# Substitutions in a Minibinder Directed at a RidA Family Protein

The target is a RidA family protein from Hyphomicrobiales, and the sequence used may represent one domain of it.

Target sequence: MPRTIIATEAAPATPPSYSQAVKAAGLIFVSGTAPIDPATGQLVKGPVQVQVAQCLRNISAILVAAGSSLEKAASATLIVADEGDFAGANEEWLKWFPDNLPARQGAKMPVRIADMKVSIAMIAEA

Starting binder: SSREFHLRIIGIEKEHAEEALREIKDIIKKHGGNLDEESRKEVEALEASAKRIYKQIEDIIKAMNQ

A model of the two together, with the target as the first chain:
Amino acid sequence: MPRTIIATEAAPATPPSYSQAVKAAGLIFVSGTAPIDPATGQLVKGPVQVQVAQCLRNISAILVAAGSSLEKAASATLIVADEGDFAGANEEWLKWFPDNLPARQGAKMPVRIADMKVSIAMIAEA
Amino acid sequence: SSREFHLRIIGIEKEHAEEALREIKDIIKKHGGNLDEESRKEVEALEASAKRIYKQIEDIIKAMNQ
């Protein structure tokens, strides 16, 4: 079987249009992950640093379910709603990834969602 | 090392939990304990966030000891 679908209740549910992550080719492809608390299903409100932390917490749960960890992050997409939040997002990011930095790209959100400032997609080694 | 990574995450998460608790105290103090509906919802969200974070820290510590 060339691909494995990853799903865990320890991270937010996704819409029916995509998976939380897919394991393939020695890598784990984690979908754009919102700063939602999986226990409540609610967006964590606050400054962008708080939301980055929740995104990374959710991604960590997905990677662990796939047999990996944030330590194995290879690439990420940092997706912000507003340009003004990029610096704060980067500030929090560097706390979690102070060395062995993954590749990273930036993007603007395709649609505005109330109170959501950031989401993060990631690729990690399996 | 994996241990070093986990200790870093614990430190980051502890600071986030403490910030949430400080914000709760500030909100309650500002209102003299008489919160409106909007402030009450904000406090409840911060409490839930802090509880989740402490549970996650506990789980990380358990994993490190195995």
């Amino acid at each position: 079987m060339p691909r494995t679908i990853i799903a865990t209740e320890a991270a937010p549910a996704t819409p029916p249009s995509y998976s939380q992550a897919v394991k393939a080719a020695g890598l784990i492809f984690v979908s754009g992950t919102a700063p939602i608390d999986p226990a409540t299903g609610q967006l964590v409100k606050g400054p962008v640093q708080v939301q980055v932390a929740q995104c990374l917490r959710n991604i960590s749960a997905i990677l662990v379910a796939a047999g990996s960890s944030l330590e194995k992050a290879a690439s990420a997409t940092l997706i912000v709603a507003d340009e003004g939040d990029f610096a704060g997002a980067n500030e929090e990011w560097l706390k979690w990834f102070p060395d062995n930095l993954p590749a990273r790209q930036g993007a603007k959100m395709p649609v505005r969602i109330a109170d959501m400032k950031v989401s993060i997609a990631m690729i990690a080694e399996a | 090392s994996s241990r070093e990574f986990h200790l870093r995450i614990i430190g980051i998460e502890k600071e986030h939990a403490e910030e949430a608790l400080r914000e709760i105290k500030d909100i309650i103090k500002k209102h003299g304990g008489n919160l409106d509906e909007e402030s009450r919802k904000e406090v409840e969200a911060l409490e839930a966030s802090a509880k989740r974070i402490y549970k996650q820290i506990e789980d990380i510590i358990k994993a490190m000891n195995q």

The site comprises helical stretches of the target, around Arg57 and Trp96, and loops that include Asp37, Leu70 and Pro98. The binder is a 66-residue minibinder with two helices and, initially, no reliably modelled pose. All structures and changes in binding described here are computed predictions, not measurements. Each step modifies the incumbent, the best design so far, and is compared with it.

## Ser2 to Leu and Phe5 to Arg

In predicted binding, the variant with Ser2 to Leu and Phe5 to Arg is impaired. The first helix loses a hydroxyl and an aromatic ring and gains a positive charge. Neither design docks reliably, so contacts cannot explain the result. The starting design is retained.

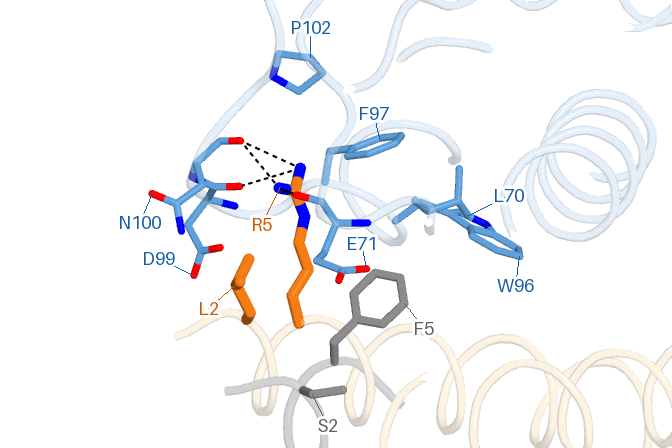
Ser2 to Leu and Phe5 to Arg near target Leu70, Glu71 and Phe97, with old side chains gray, new ones orange and target residues blue. Each close-up shows one of several predicted models, with close polar atoms joined by dashes; the text counts only contacts that most of the models share.

## Phe5 to Leu and Arg52 to Lys

The variant combining Phe5 to Leu with Arg52 to Lys is predicted to bind worse. These conservative substitutions, one in each helix, preserve hydrophobicity and charge respectively. The pose remains uncertain, and both are discarded.

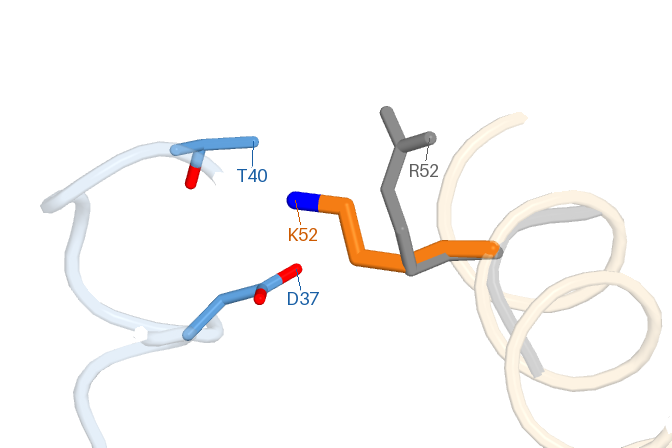
Arg52 to Lys near target Asp37 and Thr40, with the old binder superimposed on the new pose.

## Phe5 to Thr and Ile12 to Gln

Owing to Phe5 to Thr and Ile12 to Gln, the modelled complex weakens. Both make the first helix more polar, which may remove surface suited to burial, although there is no dependable pose to confirm this. Neither is kept.

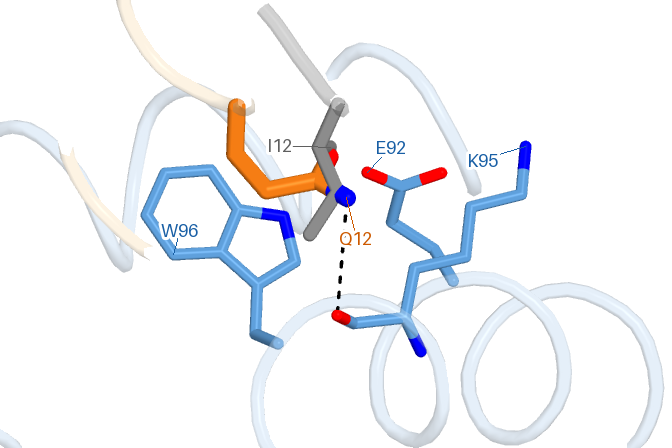
Ile12 to Gln near target Glu92, Lys95 and Trp96.

## Ile12 to Arg and Glu13 to Gln

Should the binder carry Ile12 to Arg and Glu13 to Gln, its affinity is expected to fall. The first helix trades a hydrophobic group for a cation and loses an acid. With docking still unresolved the cause is unclear, and the starting design stands.

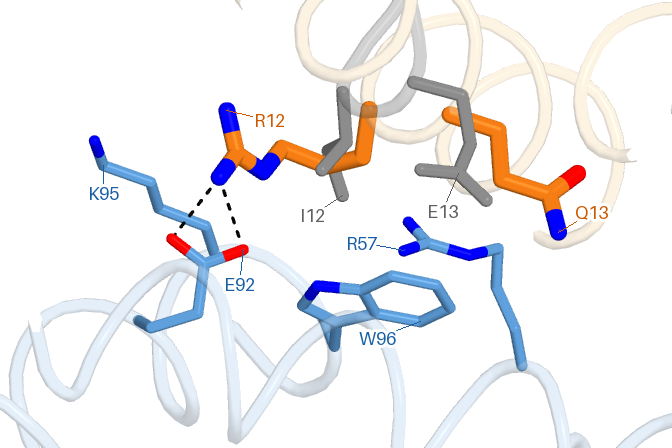
Ile12 to Arg and Glu13 to Gln near target Arg57, Glu92, Lys95 and Trp96.

## Lys14 to Arg

With Lys14 changed to Arg, the binder is predicted to bind more strongly. A credible pose now emerges, yet Arg14, in the first helix, makes no persistent contact with the target. The benefit may be indirect, perhaps through stabilizing the binder's own fold. This variant becomes the incumbent.

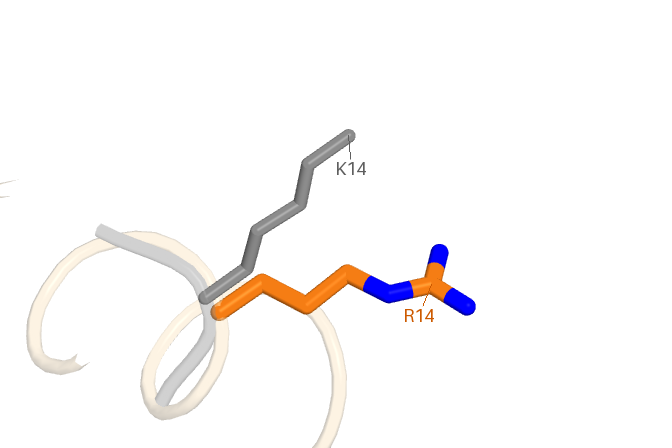
Lys14 to Arg, with no target residue near enough to be drawn.

## Arg52 to Lys and Ile53 to Val

When Arg52 to Lys and Ile53 to Val are introduced, the predicted complex is much weaker. In the incumbent's second helix, Arg52 lies against target Asp37 and Pro38 and forms a salt bridge with the aspartate, while Ile53 rests on target Arg57. The variant has no reliable pose. Shorter side chains may fail to reach these partners, but the two effects cannot be separated, and both substitutions are dropped.

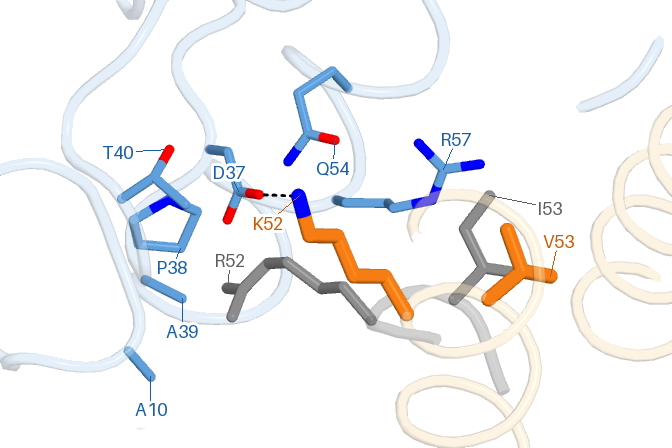
Arg52 to Lys and Ile53 to Val near target Asp37, Pro38 and Arg57.

## Glu13 to His

In terms of predicted binding, the Glu13 to His variant is severely impaired. Binder Glu13 forms a salt bridge with target Arg57 and leans on Trp96, whereas with histidine the binder no longer docks convincingly. A largely neutral imidazole cannot replace that charge pair, on which this particular design appears to depend. Glu13 is retained.

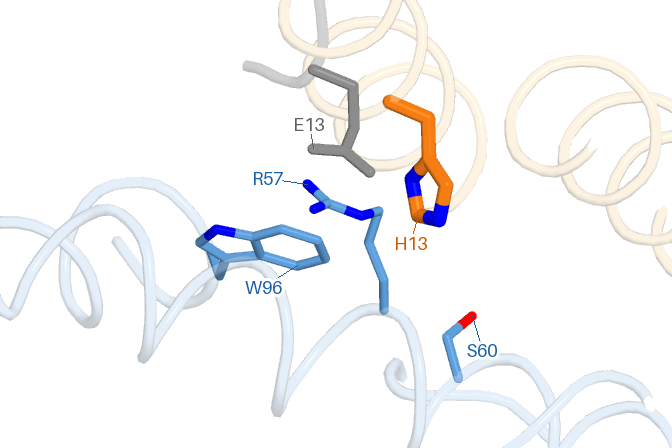
Glu13 to His near target Arg57, Ser60 and Trp96.

## Ser2 to Leu and Arg8 to Lys

The variant with Ser2 to Leu and Arg8 to Lys is predicted to bind far worse. Binder Ser2 hydrogen-bonds to target Glu71 through both its backbone and its side chain, and Arg8 lies against target Pro98. Leucine has no hydroxyl, and lysine lacks the flat guanidinium group. Either change might explain why the pose becomes uncertain, and neither is adopted.

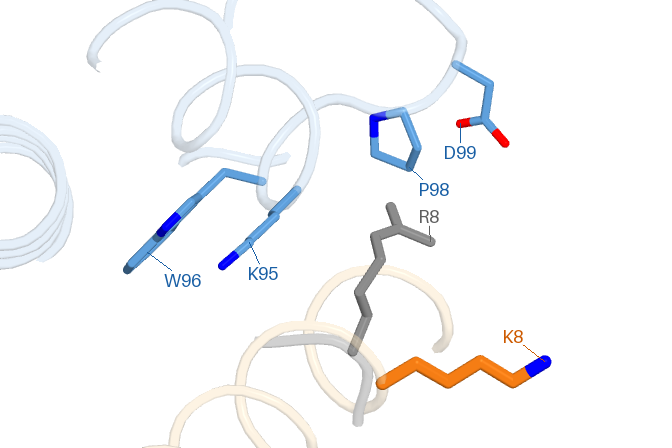
Arg8 to Lys near target Trp96, Pro98 and Asp99, with the variant superimposed on the earlier design's pose.

## Phe5 to Asn

Owing to Phe5 to Asn, the modelled complex weakens sharply. The binder's phenyl ring sits against target Leu70 and Glu71, and no dependable pose survives its replacement. This single substitution suggests that the position needs a large nonpolar group, consistent with the earlier variants carrying Arg, Leu or Thr there alongside other changes. Phe5 stays.

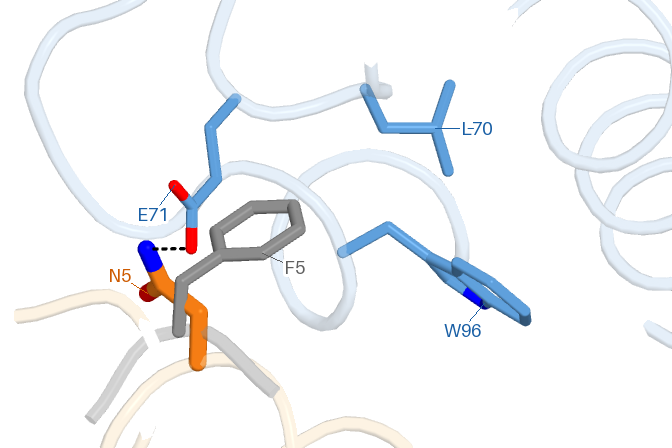
Phe5 to Asn near target Leu70, Glu71 and Trp96.

## His16 to Tyr and Lys41 to Ala

Should the binder carry His16 to Tyr and Lys41 to Ala, its affinity is expected to rise. Like the histidine, Tyr16 contacts target Ala53 and Glu92 and hydrogen-bonds to the glutamate. Position 41, in the second helix, has no lasting target contact as either residue.

Elsewhere, binder Phe5 gains contact with target Phe97, Glu13 now also packs against Arg57, and Ser49 hydrogen-bonds to Asp37, which loses its salt bridge with binder Arg52. The larger ring may reseat the interface, or alanine may stabilize its helix, but neither effect is isolated. Both substitutions enter the incumbent.

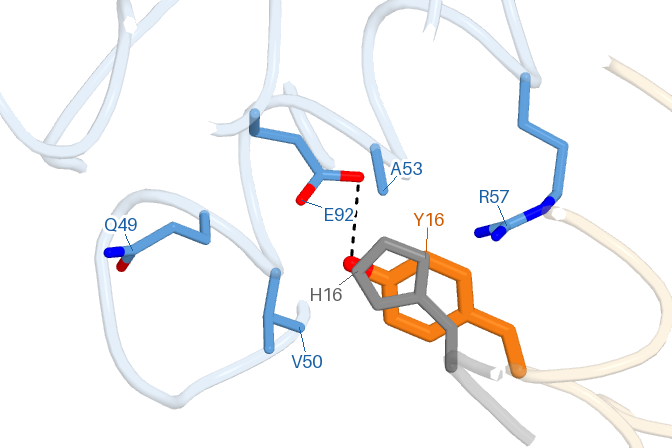
His16 to Tyr near target Ala53, Arg57 and Glu92.

## Ser2 to Tyr and Ile60 to Thr

If the binder is altered by Ser2 to Tyr and Ile60 to Thr, it is predicted to bind much less strongly. In this incumbent Ser2 only grazes target Glu71, and Ile60 makes no sustained contact, so lost contacts hardly explain the variant's uncertain pose. Tyrosine may crowd the target loop, or threonine may destabilize the second helix. Both are rejected.

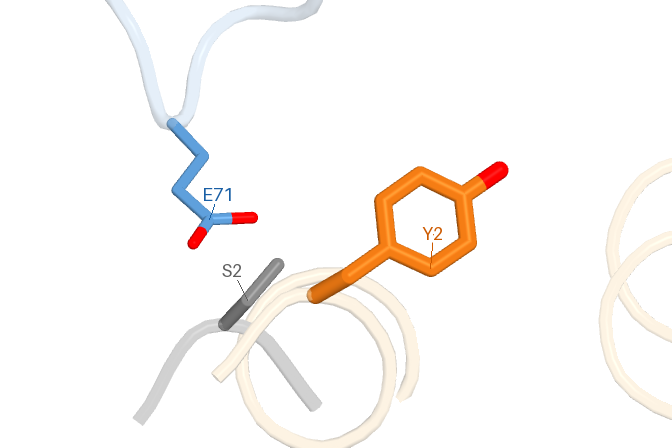
Ser2 to Tyr beside target Glu71.

## Glu13 to Arg and Gln56 to Tyr

When Glu13 to Arg and Gln56 to Tyr are introduced, the computed complex is far weaker. Both original residues engage target Arg57: Glu13 forms a salt bridge with it while also touching Trp96, and Gln56 lies against it and hydrogen-bonds to its backbone. The variant cannot be placed reliably. Charge repulsion and added bulk beside Arg57 are both plausible causes, and the incumbent is unchanged.

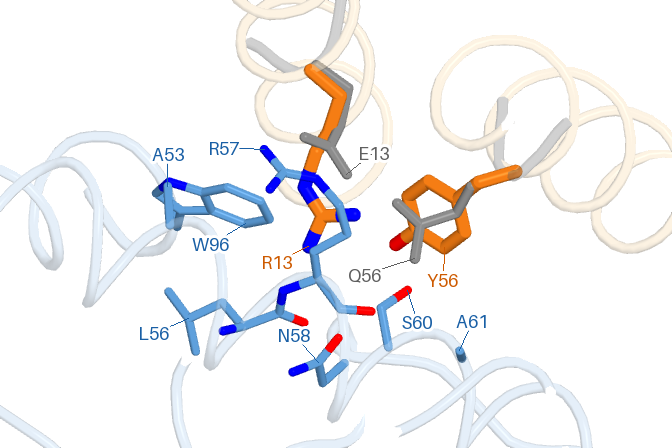
Glu13 to Arg and Gln56 to Tyr near target Arg57, Ser60 and Trp96, with the variant superimposed on the earlier design's pose.

## Glu13 to His and Arg52 to Val

In predicted binding, the variant with Glu13 to His and Arg52 to Val is greatly improved. His13 gives up the salt bridge but still packs against target Arg57 and Trp96. Arg52 had contacted target Pro38, Ala39 and Arg57 and hydrogen-bonded to Asn58 and the Ala10 backbone, whereas Val52 touches only Ala39. Binder Gln56 moves its hydrogen bond from the backbone of Arg57 to that of Ala10, and Tyr16 gains contact with Arg57.

Since His13 was unfavorable in an earlier incumbent, its effect seems to depend on context. Removing the binder's cation from beside target Arg57 may make the compensating acid unnecessary, although Tyr16 and Ala41 are also new since then. The pair is carried forward.

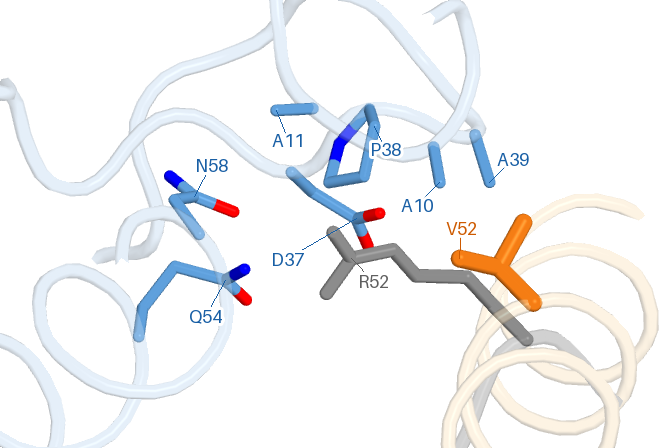
Arg52 to Val near target Ala10, Pro38, Ala39 and Asn58.

## His13 to Glu and Val52 to Ser

The variant with His13 to Glu and Val52 to Ser is predicted to bind far worse. Glu13 touches target Arg57 without recovering the salt bridge and loses Trp96, while Ser52 only brushes Pro38 and Ala39. Binder Gln56 gains contact with Arg57, but Tyr16 loses it, and His6 parts from target Glu71. Exchanging a ring and a nonpolar group for an acid and a hydroxyl probably loosens the fit, in unknown shares. His13 and Val52 remain.

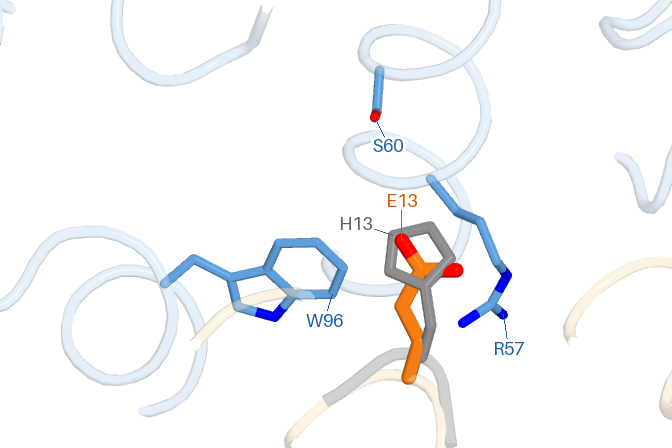
His13 to Glu near target Arg57, Ser60 and Trp96.

## Asp26 to Glu

With Asp26 to Glu, the modelled complex holds about as well as before. This first-helix position keeps its charge and has no stable target contact in either form, which probably explains the indifference. The substitution is not adopted.

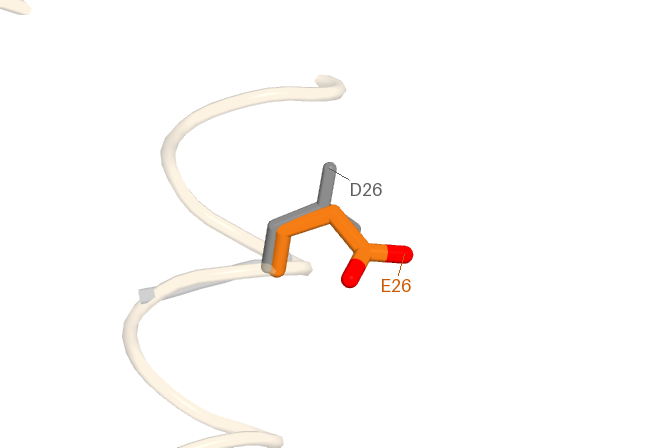
Asp26 to Glu, with no target residue within drawing range.

## Ser39 to Ala

Should the binder carry Ser39 to Ala, its affinity is expected to hold roughly steady. Neither residue engages the target persistently from this second-helix position, and alanine's greater helical propensity brings no evident benefit. Ser39 is kept.

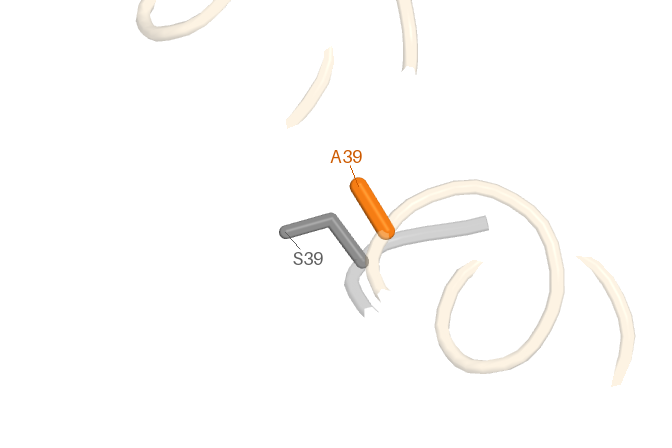
Ser39 to Ala, with no target residue close enough to be shown.

## The resulting design and the target's preferences

The best design carries Glu13 to His, Lys14 to Arg, His16 to Tyr, Lys41 to Ala and Arg52 to Val. It is predicted to bind far better than the starting design, through a confidently modelled interface.

Final binder: SSREFHLRIIGIHREYAEEALREIKDIIKKHGGNLDEESRAEVEALEASAKVIYKQIEDIIKAMNQ

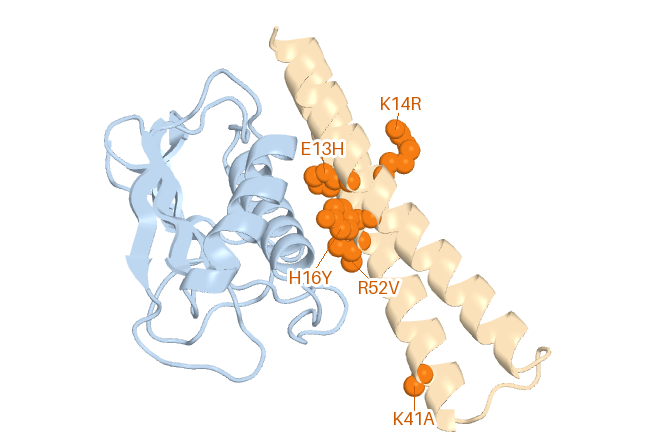
The whole final complex, with the target pale blue, the binder pale orange and side chains that differ from the start as orange spheres.

The predictions favor a first helix that presents nonpolar and ring-bearing side chains. Binder Phe5 covers target Leu70, Glu71 and Phe97, Ile9 meets Leu70 and Trp96, and Ile12 meets Lys95 and Trp96. His13 lies against Arg57 and Trp96, while Tyr16 contacts Ala53 and Arg57 and hydrogen-bonds to Glu92. Near the binder's N terminus, Ser2 offers a small hydrogen-bonding group to target Glu71, His6 packs against the same residue, and Arg8 rests on Pro98.

On the second helix, the favored arrangement is a compact nonpolar Val52 against target Ala39, accompanied by His13, with Ile53 against target Arg57. Polar Ser49 and Gln56 hydrogen-bond to target Asp37 and the Ala10 backbone respectively. Arg14 is worth retaining despite having no persistent contact, whereas conservative changes at binder positions 26 and 39 matter little.

The predictions argue most directly against a small polar residue at binder position 5, and against removing the acid at 13 from the earlier design that still had Arg52 and His16. On the weaker evidence of paired substitutions, they also disfavor bulk at 2, polar residues at 12, arginine at 13, and lysine or serine at 52.